The target is a PqqD family peptide modification chaperone from Cyanophyceae.

Target sequence: MSVLKAAPAITVDSTVVCIGNQVSSSLEDGAVLLDLDSGVYYGLNSIGFYIWTLMKSPIRIGHLLSCLLEDYEVDPQVCEQEVLDLARSLASEGLIQVVTEACP

Starting nanobody, numbered sequentially along the chain: QVQLQESGGGLVQPGGSLRLSCAASGRTSSIKGMSWFRQAPGKEREFVATAGRSFGLTFYADSVQGRFTVSRDNAKNTVYLQMNSLKPEDTAVYYCAISEEPGSRGDPDYWGQGTQVTVSS

The two are predicted to dock like this:
């Protein structure tokens, strides 16, 4: 089971950002990421890599979805579910985290 | 209930290639991750590769990166493992595994019965 911060938190209102140390290499049809901390290699297609680059700075999932819908002709509800699934996968692997607002 | 049907195992010389397949049937609408694991005699089962549902997401153990390629056909609910440049160390029973949670390479919900891959001169 995912730890606390992955399982309950990722929705369209969540803000996420990449964490840790990864190196990437662009390919004609996507990218390969190496997570230097775990030694695990990840593949993503071109759209997946675009999403990853948007997550290099904190980004709300809803804003990320807007960027995708401007650039691609996809069903918004399908796109939302697929982006949420990707974000949850990346968080489960420790590659991104949810940024929570500090509350006094 | 999901049923998994594996094929493609066998005996091969070092440097050779094999392609494994695993088709899922039954209640397949909830499948998120499709993975391969392997277990050599006397060792714990270890992760090999995962194909995520979307965006071409793939995961590889360091020991197989560059030699193995995982892919999936979502319409057929089938995952493949192309194994190239095989080494004696790759000898193991290879298991197909299915996760209903995104990215859960360490926590599959369903397992196949396994197929033997033997790399021997």
């Amino acid at each position: 089971m995912s730890v606390l911060k992955a399982a309950p938190a990722i929705t369209v209102d969540s803000t996420v950002v990449c964490i840790g140390n990864q190196v990437s290499s662009s390919l004609e049809d996507g990218a390969v990421l190496l997570d230097l901390d775990s030694g695990v290699y990840y593949g993503l297609n071109s759209i997946g890599f675009y999403i990853w680059t948007l997550m290099k700075s904190p980004i709300r999932i809803g804003h990320l979805l807007s960027c995708l819908l401007e650039d691609y002709e996809v069903d918004p509800q399908v796109c939302e579910q697929e982006v949420l699934d990707l974000a949850r996968s990346l968080a489960s692997e420790g590659l991104i985290q949810v940024v929570t607002e500090a509350c006094p | 209930q999901v049923q998994l049907q594996e094929s493609g195992g066998g005996l091969v010389q070092p440097g050779g290639s094999l392609r494994l397949s695993c088709a899922a049937s039954g209640r397949t609408s909830s499948i998120k991750g499709m993975s391969w694991f392997r277990q050599a005699p006397g060792k714990e089962r270890e992760f090999v590769a995962t194909a995520g549902r979307s965006f071409g997401l793939t995961f590889y153990a360091d020991s197989v990166q560059g030699r193995f390629t995982v892919s999936r056909d979502n319409a057929k609910n089938t995952v493949y493992l192309q194994m190239n440049s095989l080494k004696p160390e790759d000898t193991a029973v290879y298991y197909c595994a299915i996760s209903e949670e995104p990215g859960s390479r360490g926590d599959p919900d369903y397992w196949g019965q396994g197929t033997q891959v033997t790399v021997s001169s």

Every structure and outcome described here is a computational prediction, and none has been measured.

## Variant 1: G56P+R105Q

With G56P+R105Q, predicted binding is much weaker than for the starting nanobody, which remains the working design. Originally, G56 in CDR2 grazes the target's G43, L44 and N45, while R105 in CDR3 lies against target V40 and forms a salt bridge with E93. The variant cannot be placed reliably on the target. Proline restricts the backbone and glutamine removes a positive charge, so either could be responsible.

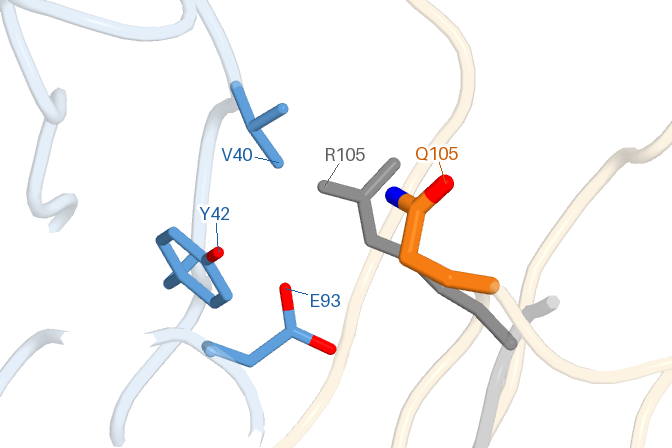
R105Q near target V40, Y42 and E93, with the old side chain in gray, the new one in orange and target residues in blue. Here and below, any dashes link polar atoms that lie close in one sampled model; only those that persist from model to model count as bonds in the text.

## Variant 2: G52L

G52L makes predicted binding stronger and enters the working design. This CDR2 glycine has no consistent contact, and the leucine only brushes the target's S89. More happens nearby: binder L57 gains packing against target Y42 and L90, and framework Q65 hydrogen-bonds to the backbone of target G39. The leucine may therefore help indirectly, by settling the loop against the target.

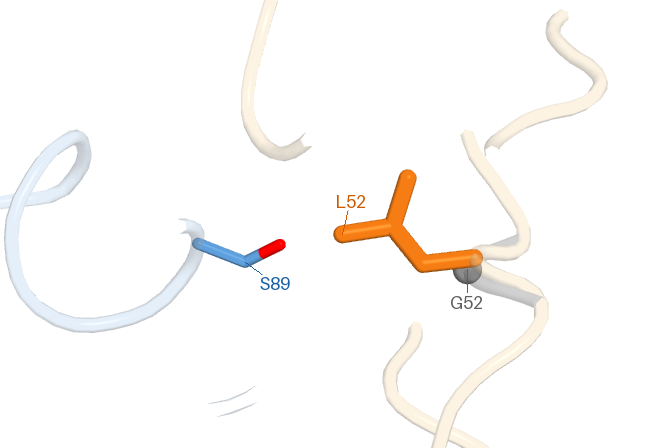
G52L beside target S89.

## Variant 3: F55S+F59I

F55S+F59I leaves predicted binding much weaker, and neither swap is kept. F55 in CDR2 fills a largely hydrophobic pocket lined by the target's helical residues I47, G48, I51, E82, V83 and L86, and its backbone hydrogen-bonds to target N45. Serine merely skims N45 and E82. Isoleucine at 59 preserves the phenylalanine's contacts with target Y42 and E93, making the emptied pocket the likelier cause.

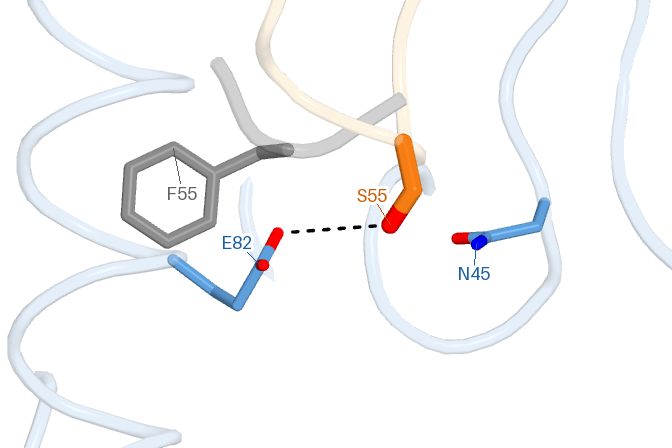
F55S with target N45 and E82, the old binder superimposed on the new pose.

## Variant 4: K32N+T58L

For K32N+T58L, predicted binding falls far below that of the working design. K32 in CDR1 forms a salt bridge with the target's D85, which the shorter, neutral asparagine hardly reaches. In CDR2, leucine retains T58's backbone pairing with target G43 but lacks the hydroxyl that makes a further hydrogen bond there. Binder Q65 also loses its bonds to the target backbone, so the cost may be shared among several polar contacts.

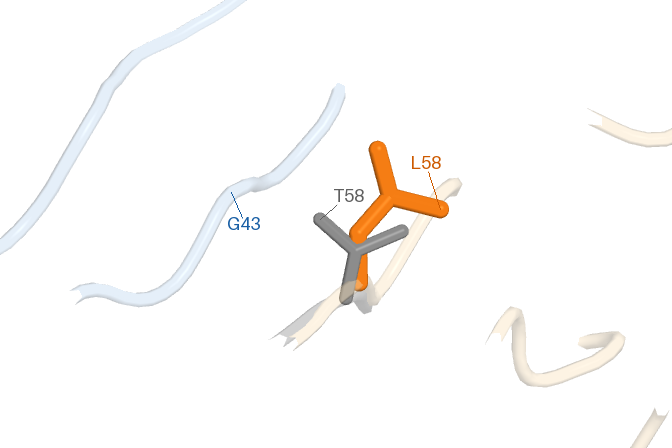
T58L next to target G43.

## Variant 5: L52N+F55I

L52N+F55I gives much weaker predicted binding, with no dependable model of the complex. Asparagine puts a polar group in place of the leucine near the target's S89. Isoleucine keeps position 55 hydrophobic, but its short, branched shape may fill the pocket between target I47 and L86 less well than a flat ring. The two effects cannot be separated.

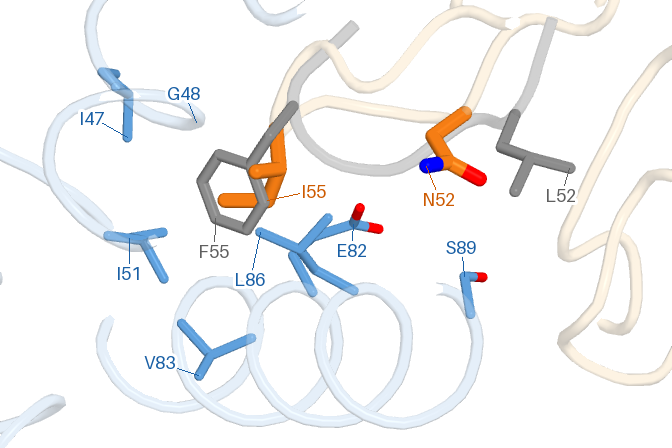
F55I+L52N with target I47, G48, I51, E82, V83, L86 and S89.

## Variant 6: F55H+L57V

After F55H+L57V, predicted binding is much weaker and the nanobody's placement is uncertain. In the working design, L57 covers a hydrophobic patch of target Y42, L44, L86 and L90, beside the pocket holding F55. Valine has less reach than leucine, and histidine is smaller and more polar than phenylalanine. Both swaps plausibly reduce the nonpolar surface that CDR2 buries.

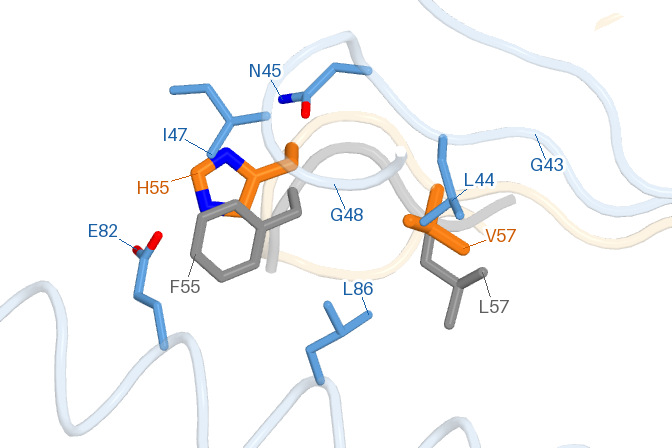
F55H+L57V superimposed on the earlier design's pose, with target G43, L44, N45, I47, G48, E82 and L86.

## Variant 7: F59H+G103F

The swaps F59H+G103F greatly weaken predicted binding. Histidine at 59 still rests on the target's Y42 but no longer on E93. In CDR3, the backbone of G103 hydrogen-bonds to target S89 and S92, whereas phenylalanine makes only glancing contact with S92. Binder P102 picks up a bond to S89, but Q65 loses its bonds to the target strand. A bulky ring may disturb a turn that suits glycine, although this pair does not isolate that effect.

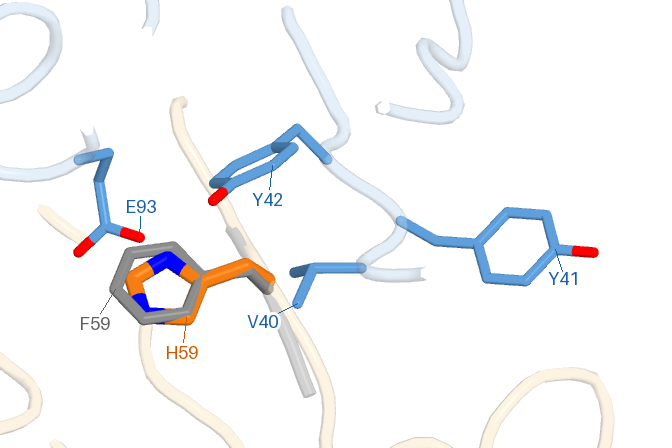
F59H with target V40, Y41, Y42 and E93.

## Variant 8: F59G+G106E

With F59G+G106E, predicted binding is stronger, and both swaps join G52L in the working design. Glycine gives up the ring's packing on target Y42 and E93, while position 106 in CDR3 has no persistent contact before or after.

The gains appear elsewhere. Binder F47, in the framework, now packs against target V40, L52 against S89, and R53 against D85. Meanwhile, K32 loses its salt bridge to D85 and T58 its extra bond to G43. Removing the ring may let the surfaces fit together differently, but neither swap can be credited alone.

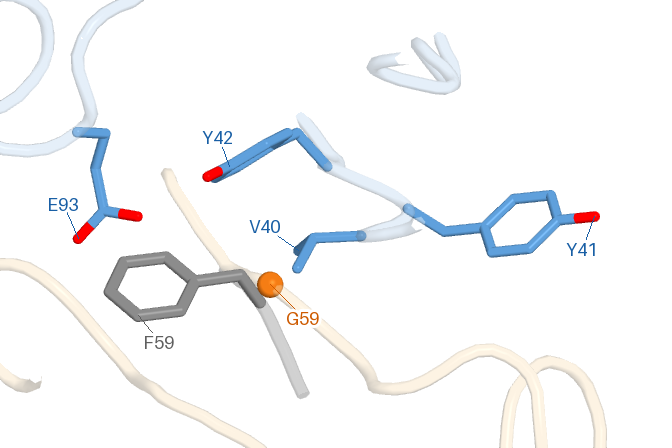
F59G with target V40, Y41, Y42 and E93.

## Variant 9: L52I+F55W

L52I+F55W is predicted to bind much more weakly than the new working design, and no reliable pose emerges. L52 by now lies against the target's S89 and E93, and isoleucine moves its branch closer to the backbone. Tryptophan's fused rings may be too wide for the pocket that F55 occupies. Both swaps preserve hydrophobic character, which suggests that shape matters too.

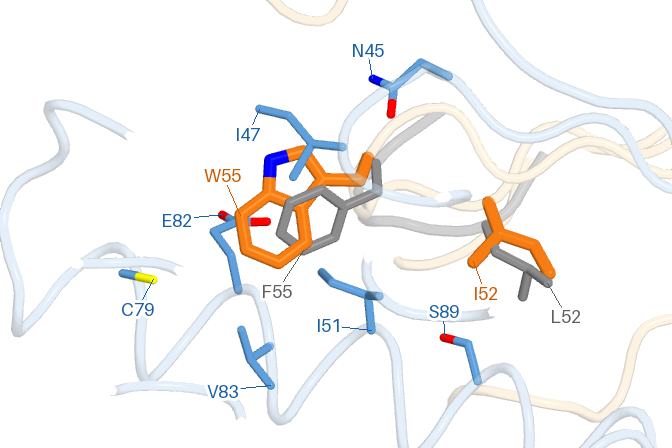
F55W+L52I with target N45, I47, I51, C79, E82, V83 and S89.

## Variant 10: R105A

R105A alone makes predicted binding much weaker, leaving the complex without a well-defined arrangement. Arginine packs against the target's E93 and pairs with its negative charge, and alanine has neither the length nor the charge to do so. This single swap shows that the design depends on R105, probably through that salt bridge. Loss of the arginine could also account for the result of G56P+R105Q.

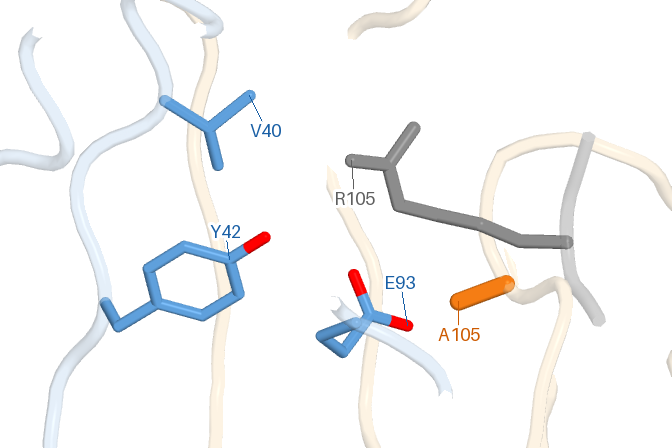
R105A with target V40, Y42 and E93.

## Variant 11: K32R+F55R

Under K32R+F55R, predicted binding is much weaker. Where K32 only grazes the target helix, R32 hydrogen-bonds to its S92 and forms a salt bridge with E93. R55 makes another salt bridge, to target E82, but abandons the pocket packing and the backbone bond to N45. Binder L57 also comes away from target L86. The new charge pairs apparently cannot make up for the lost hydrophobic burial.

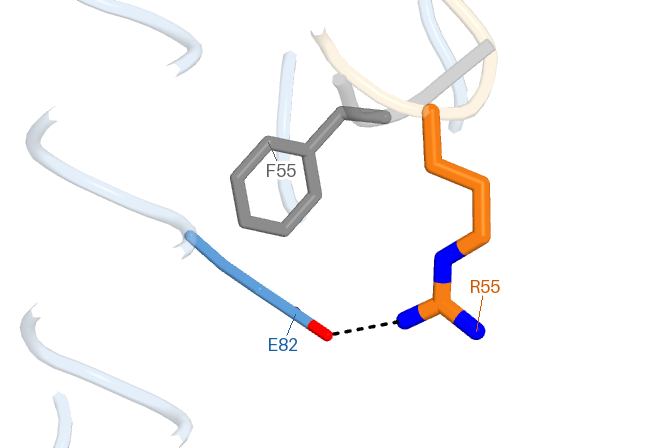
F55R with target E82, the old binder superimposed on the new pose.

## Variant 12: F55L+L57K

F55L+L57K results in much weaker predicted binding and no trustworthy pose. Leucine at 55 stays nonpolar but offers the pocket less surface than phenylalanine. Lysine at 57 brings a charge to the patch formed by the target's Y42, L44, L86 and L90, where shedding water would be costly. Either change could undermine the hydrophobic center of the interface.

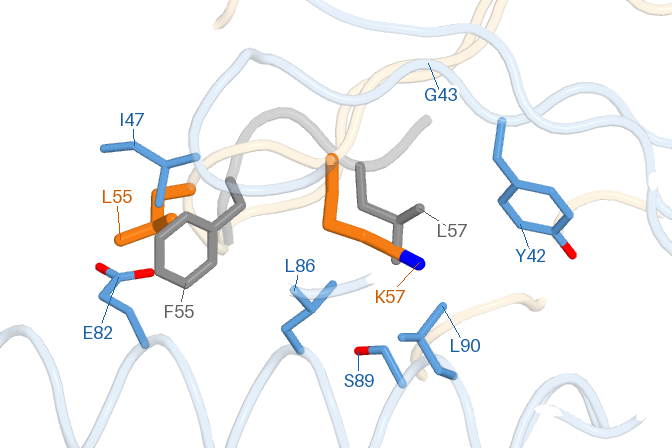
F55L+L57K with target Y42, G43, I47, E82, L86, S89 and L90.

## Variant 13: T58S+R105F

For T58S+R105F, the prediction is much weaker binding. Serine maintains the backbone pairing with target G43. Phenylalanine at 105 packs against target Y42 and E93 but cannot form the salt bridge. The interface also shifts: binder K32 regains target D85, while F47, L52 and R53 lose packing. Together with R105A, this suggests that position 105 needs charge as well as bulk, though serine may contribute to the loss.

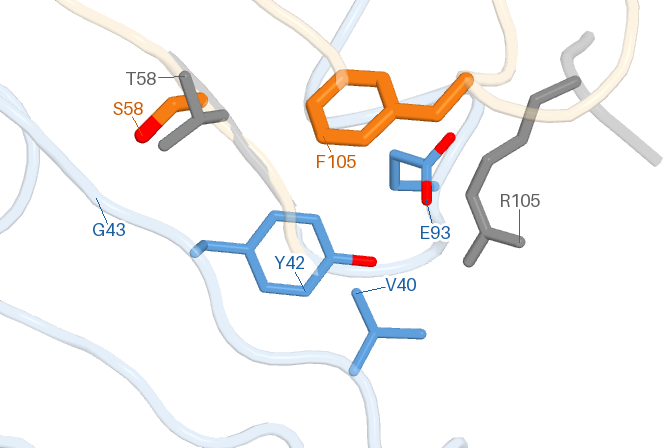
R105F+T58S with target V40, Y42, G43 and E93.

## Variant 14: S104R

S104R makes predicted binding weaker, so the working design keeps its serine. Both side chains at this CDR3 position only just reach the target's S92, and the arginine finds no acidic partner. Elsewhere, binder K32 gains a salt bridge to target D85 and P102 packs on R88, while R53 loses its packing on D85. These mixed changes do not clearly explain the decline.

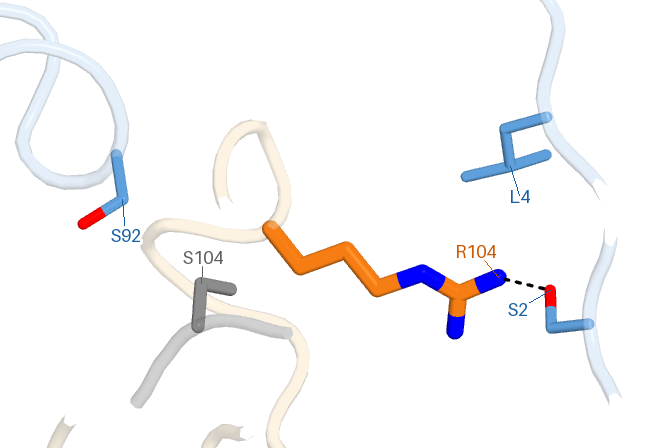
S104R with target S2, L4 and S92.

## Variant 15: L57D+T58K

With L57D+T58K, predicted binding becomes much weaker and the model finds no convincing fit. Aspartate places a short, charged group on the hydrophobic patch around the target's L44 and L90. Lysine adds a long, charged side chain where the binder backbone pairs with target G43. Burying either charge without a partner would probably be unfavorable.

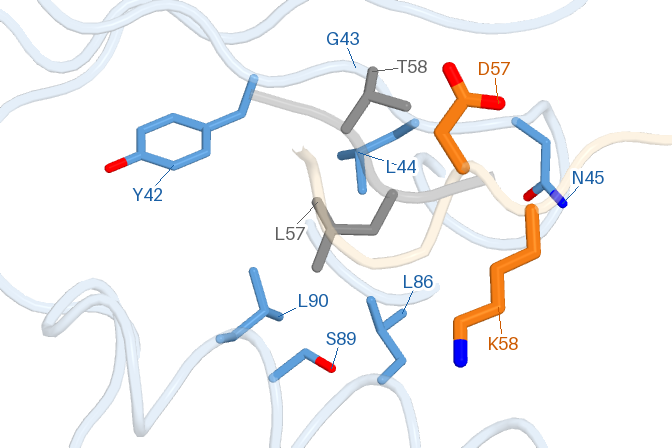
L57D+T58K with target Y42, G43, L44, N45, L86, S89 and L90.

## Variant 16: T58W

T58W by itself yields much weaker predicted binding, and the pose is unresolved. In the working design, T58 contacts the target through its backbone bond to G43, which almost any residue could make in principle. Tryptophan may crowd the pairing or alter the local backbone. Size need not be the whole explanation, since the serine variant also fares poorly, albeit alongside another swap.

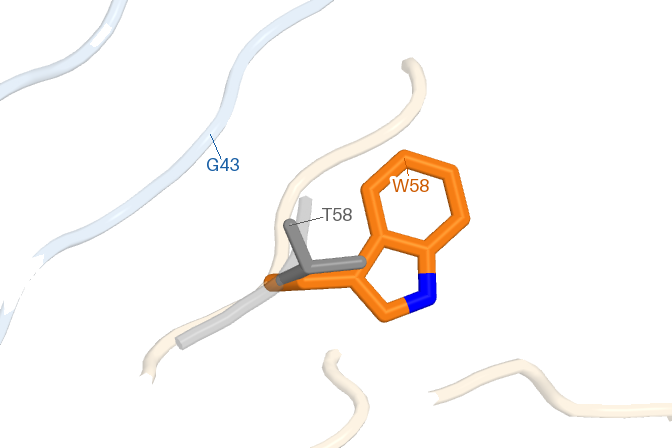
T58W beside target G43.

## Variant 17: L52D+R105A

L52D+R105A is far weaker in predicted binding than the working design. Aspartate trades L52's packing on target S89 and E93 for a hydrogen bond to S89, and alanine at 105 makes no lasting contact. Binder L57 also loses target Y42. Because R105A is already very costly alone, the result says little about aspartate except that it does not rescue the loss.

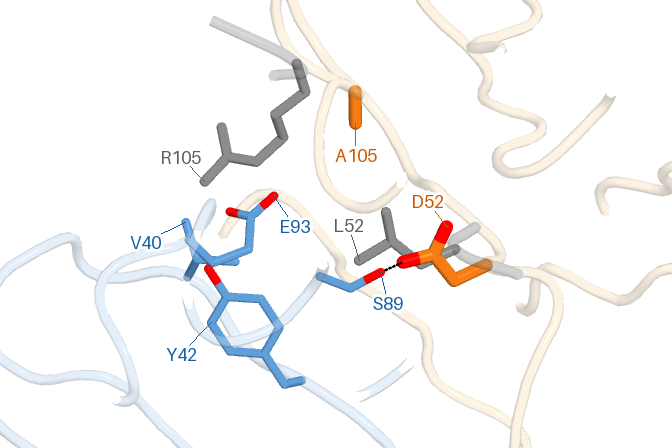
R105A+L52D with target V40, Y42, S89 and E93.

## Variant 18: S54G+E106R

S54G+E106R gives stronger predicted binding, and both swaps are carried forward. In CDR2, S54 hydrogen-bonds to the target's E82 and packs on L86, whereas glycine sits only lightly against that helix. R106, unlike the glutamate before it, engages the target, packing against E93 and hydrogen-bonding to the backbone of S92 and E93.

Binder K32 also gains a hydrogen bond to target S92, and the backbones of R53 and F55 gain bonds to S89 and N45. Arginine suits the exposed carbonyls at a helix end, and glycine may let CDR2 nestle closer, but their separate contributions are unknown.

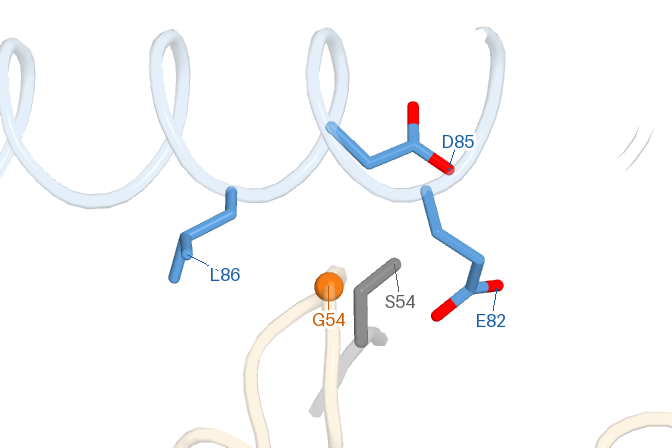
S54G with target E82, D85 and L86.

## Variant 19: F55Y

F55Y leaves predicted binding essentially unchanged, and the working design retains phenylalanine. Tyrosine packs against the same target residues, I47, G48, I51, E82, V83 and L86. It keeps the backbone's hydrogen bonds to N45 and E82 and adds a backbone pairing with N45. The pocket seems to recognize the six-membered aromatic ring and to tolerate the hydroxyl without rewarding it.

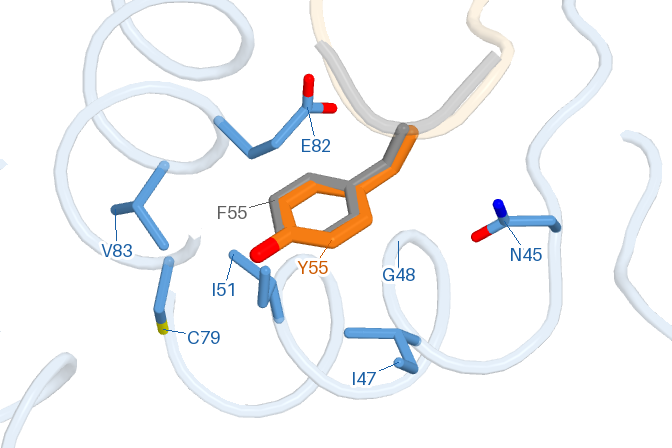
F55Y with target N45, I47, G48, I51, C79, E82 and V83.

## The resulting design

The best design overall is variant 18, which differs from the start by G52L+S54G+F59G+G106R. Its predicted binding is much stronger than the starting nanobody's, and its interface is modeled with confidence.

Final sequence: QVQLQESGGGLVQPGGSLRLSCAASGRTSSIKGMSWFRQAPGKEREFVATALRGFGLTGYADSVQGRFTVSRDNAKNTVYLQMNSLKPEDTAVYYCAISEEPGSRRDPDYWGQGTQVTVSS

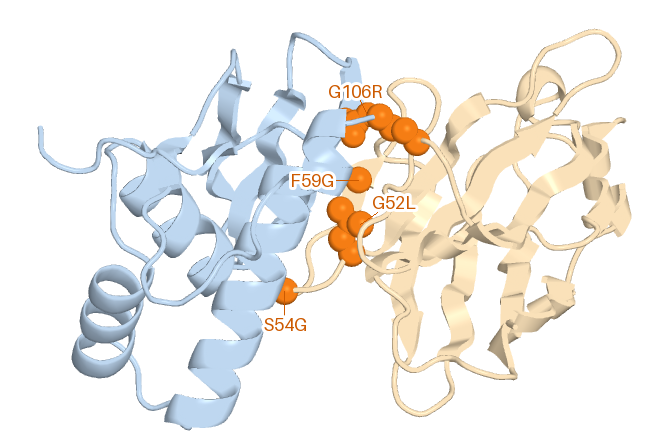
The final complex, with the target in pale blue, the binder in pale orange and side chains that differ from the start as orange spheres.

## What this target wants

The predictions favor a hydrophobic center supplied by CDR2. Binder position 55 suits phenylalanine or tyrosine, in the pocket bounded by target I47, I51, V83 and L86. Position 57 suits leucine, over target Y42, L44, L86 and L90. Smaller, bulkier or charged replacements at 55, and shorter or charged ones at 57, all fare poorly, though always in paired swaps.

Beside this center, the models favor leucine at 52 and threonine at 58, where the backbone pairs with target G43. Binder Y60 extends that pairing to target Y41. Glycines at 54 and 59 belong to improving pairs, so large side chains are not needed everywhere.

At the rim, the predictions favor positive residues with specific partners: R105 for target E93 above all, supported by R106 at the helix end and R53 at target D85. They argue against removing R105, putting tryptophan at 58, adding an unpartnered arginine at 104, or trading buried hydrophobic packing for salt bridges.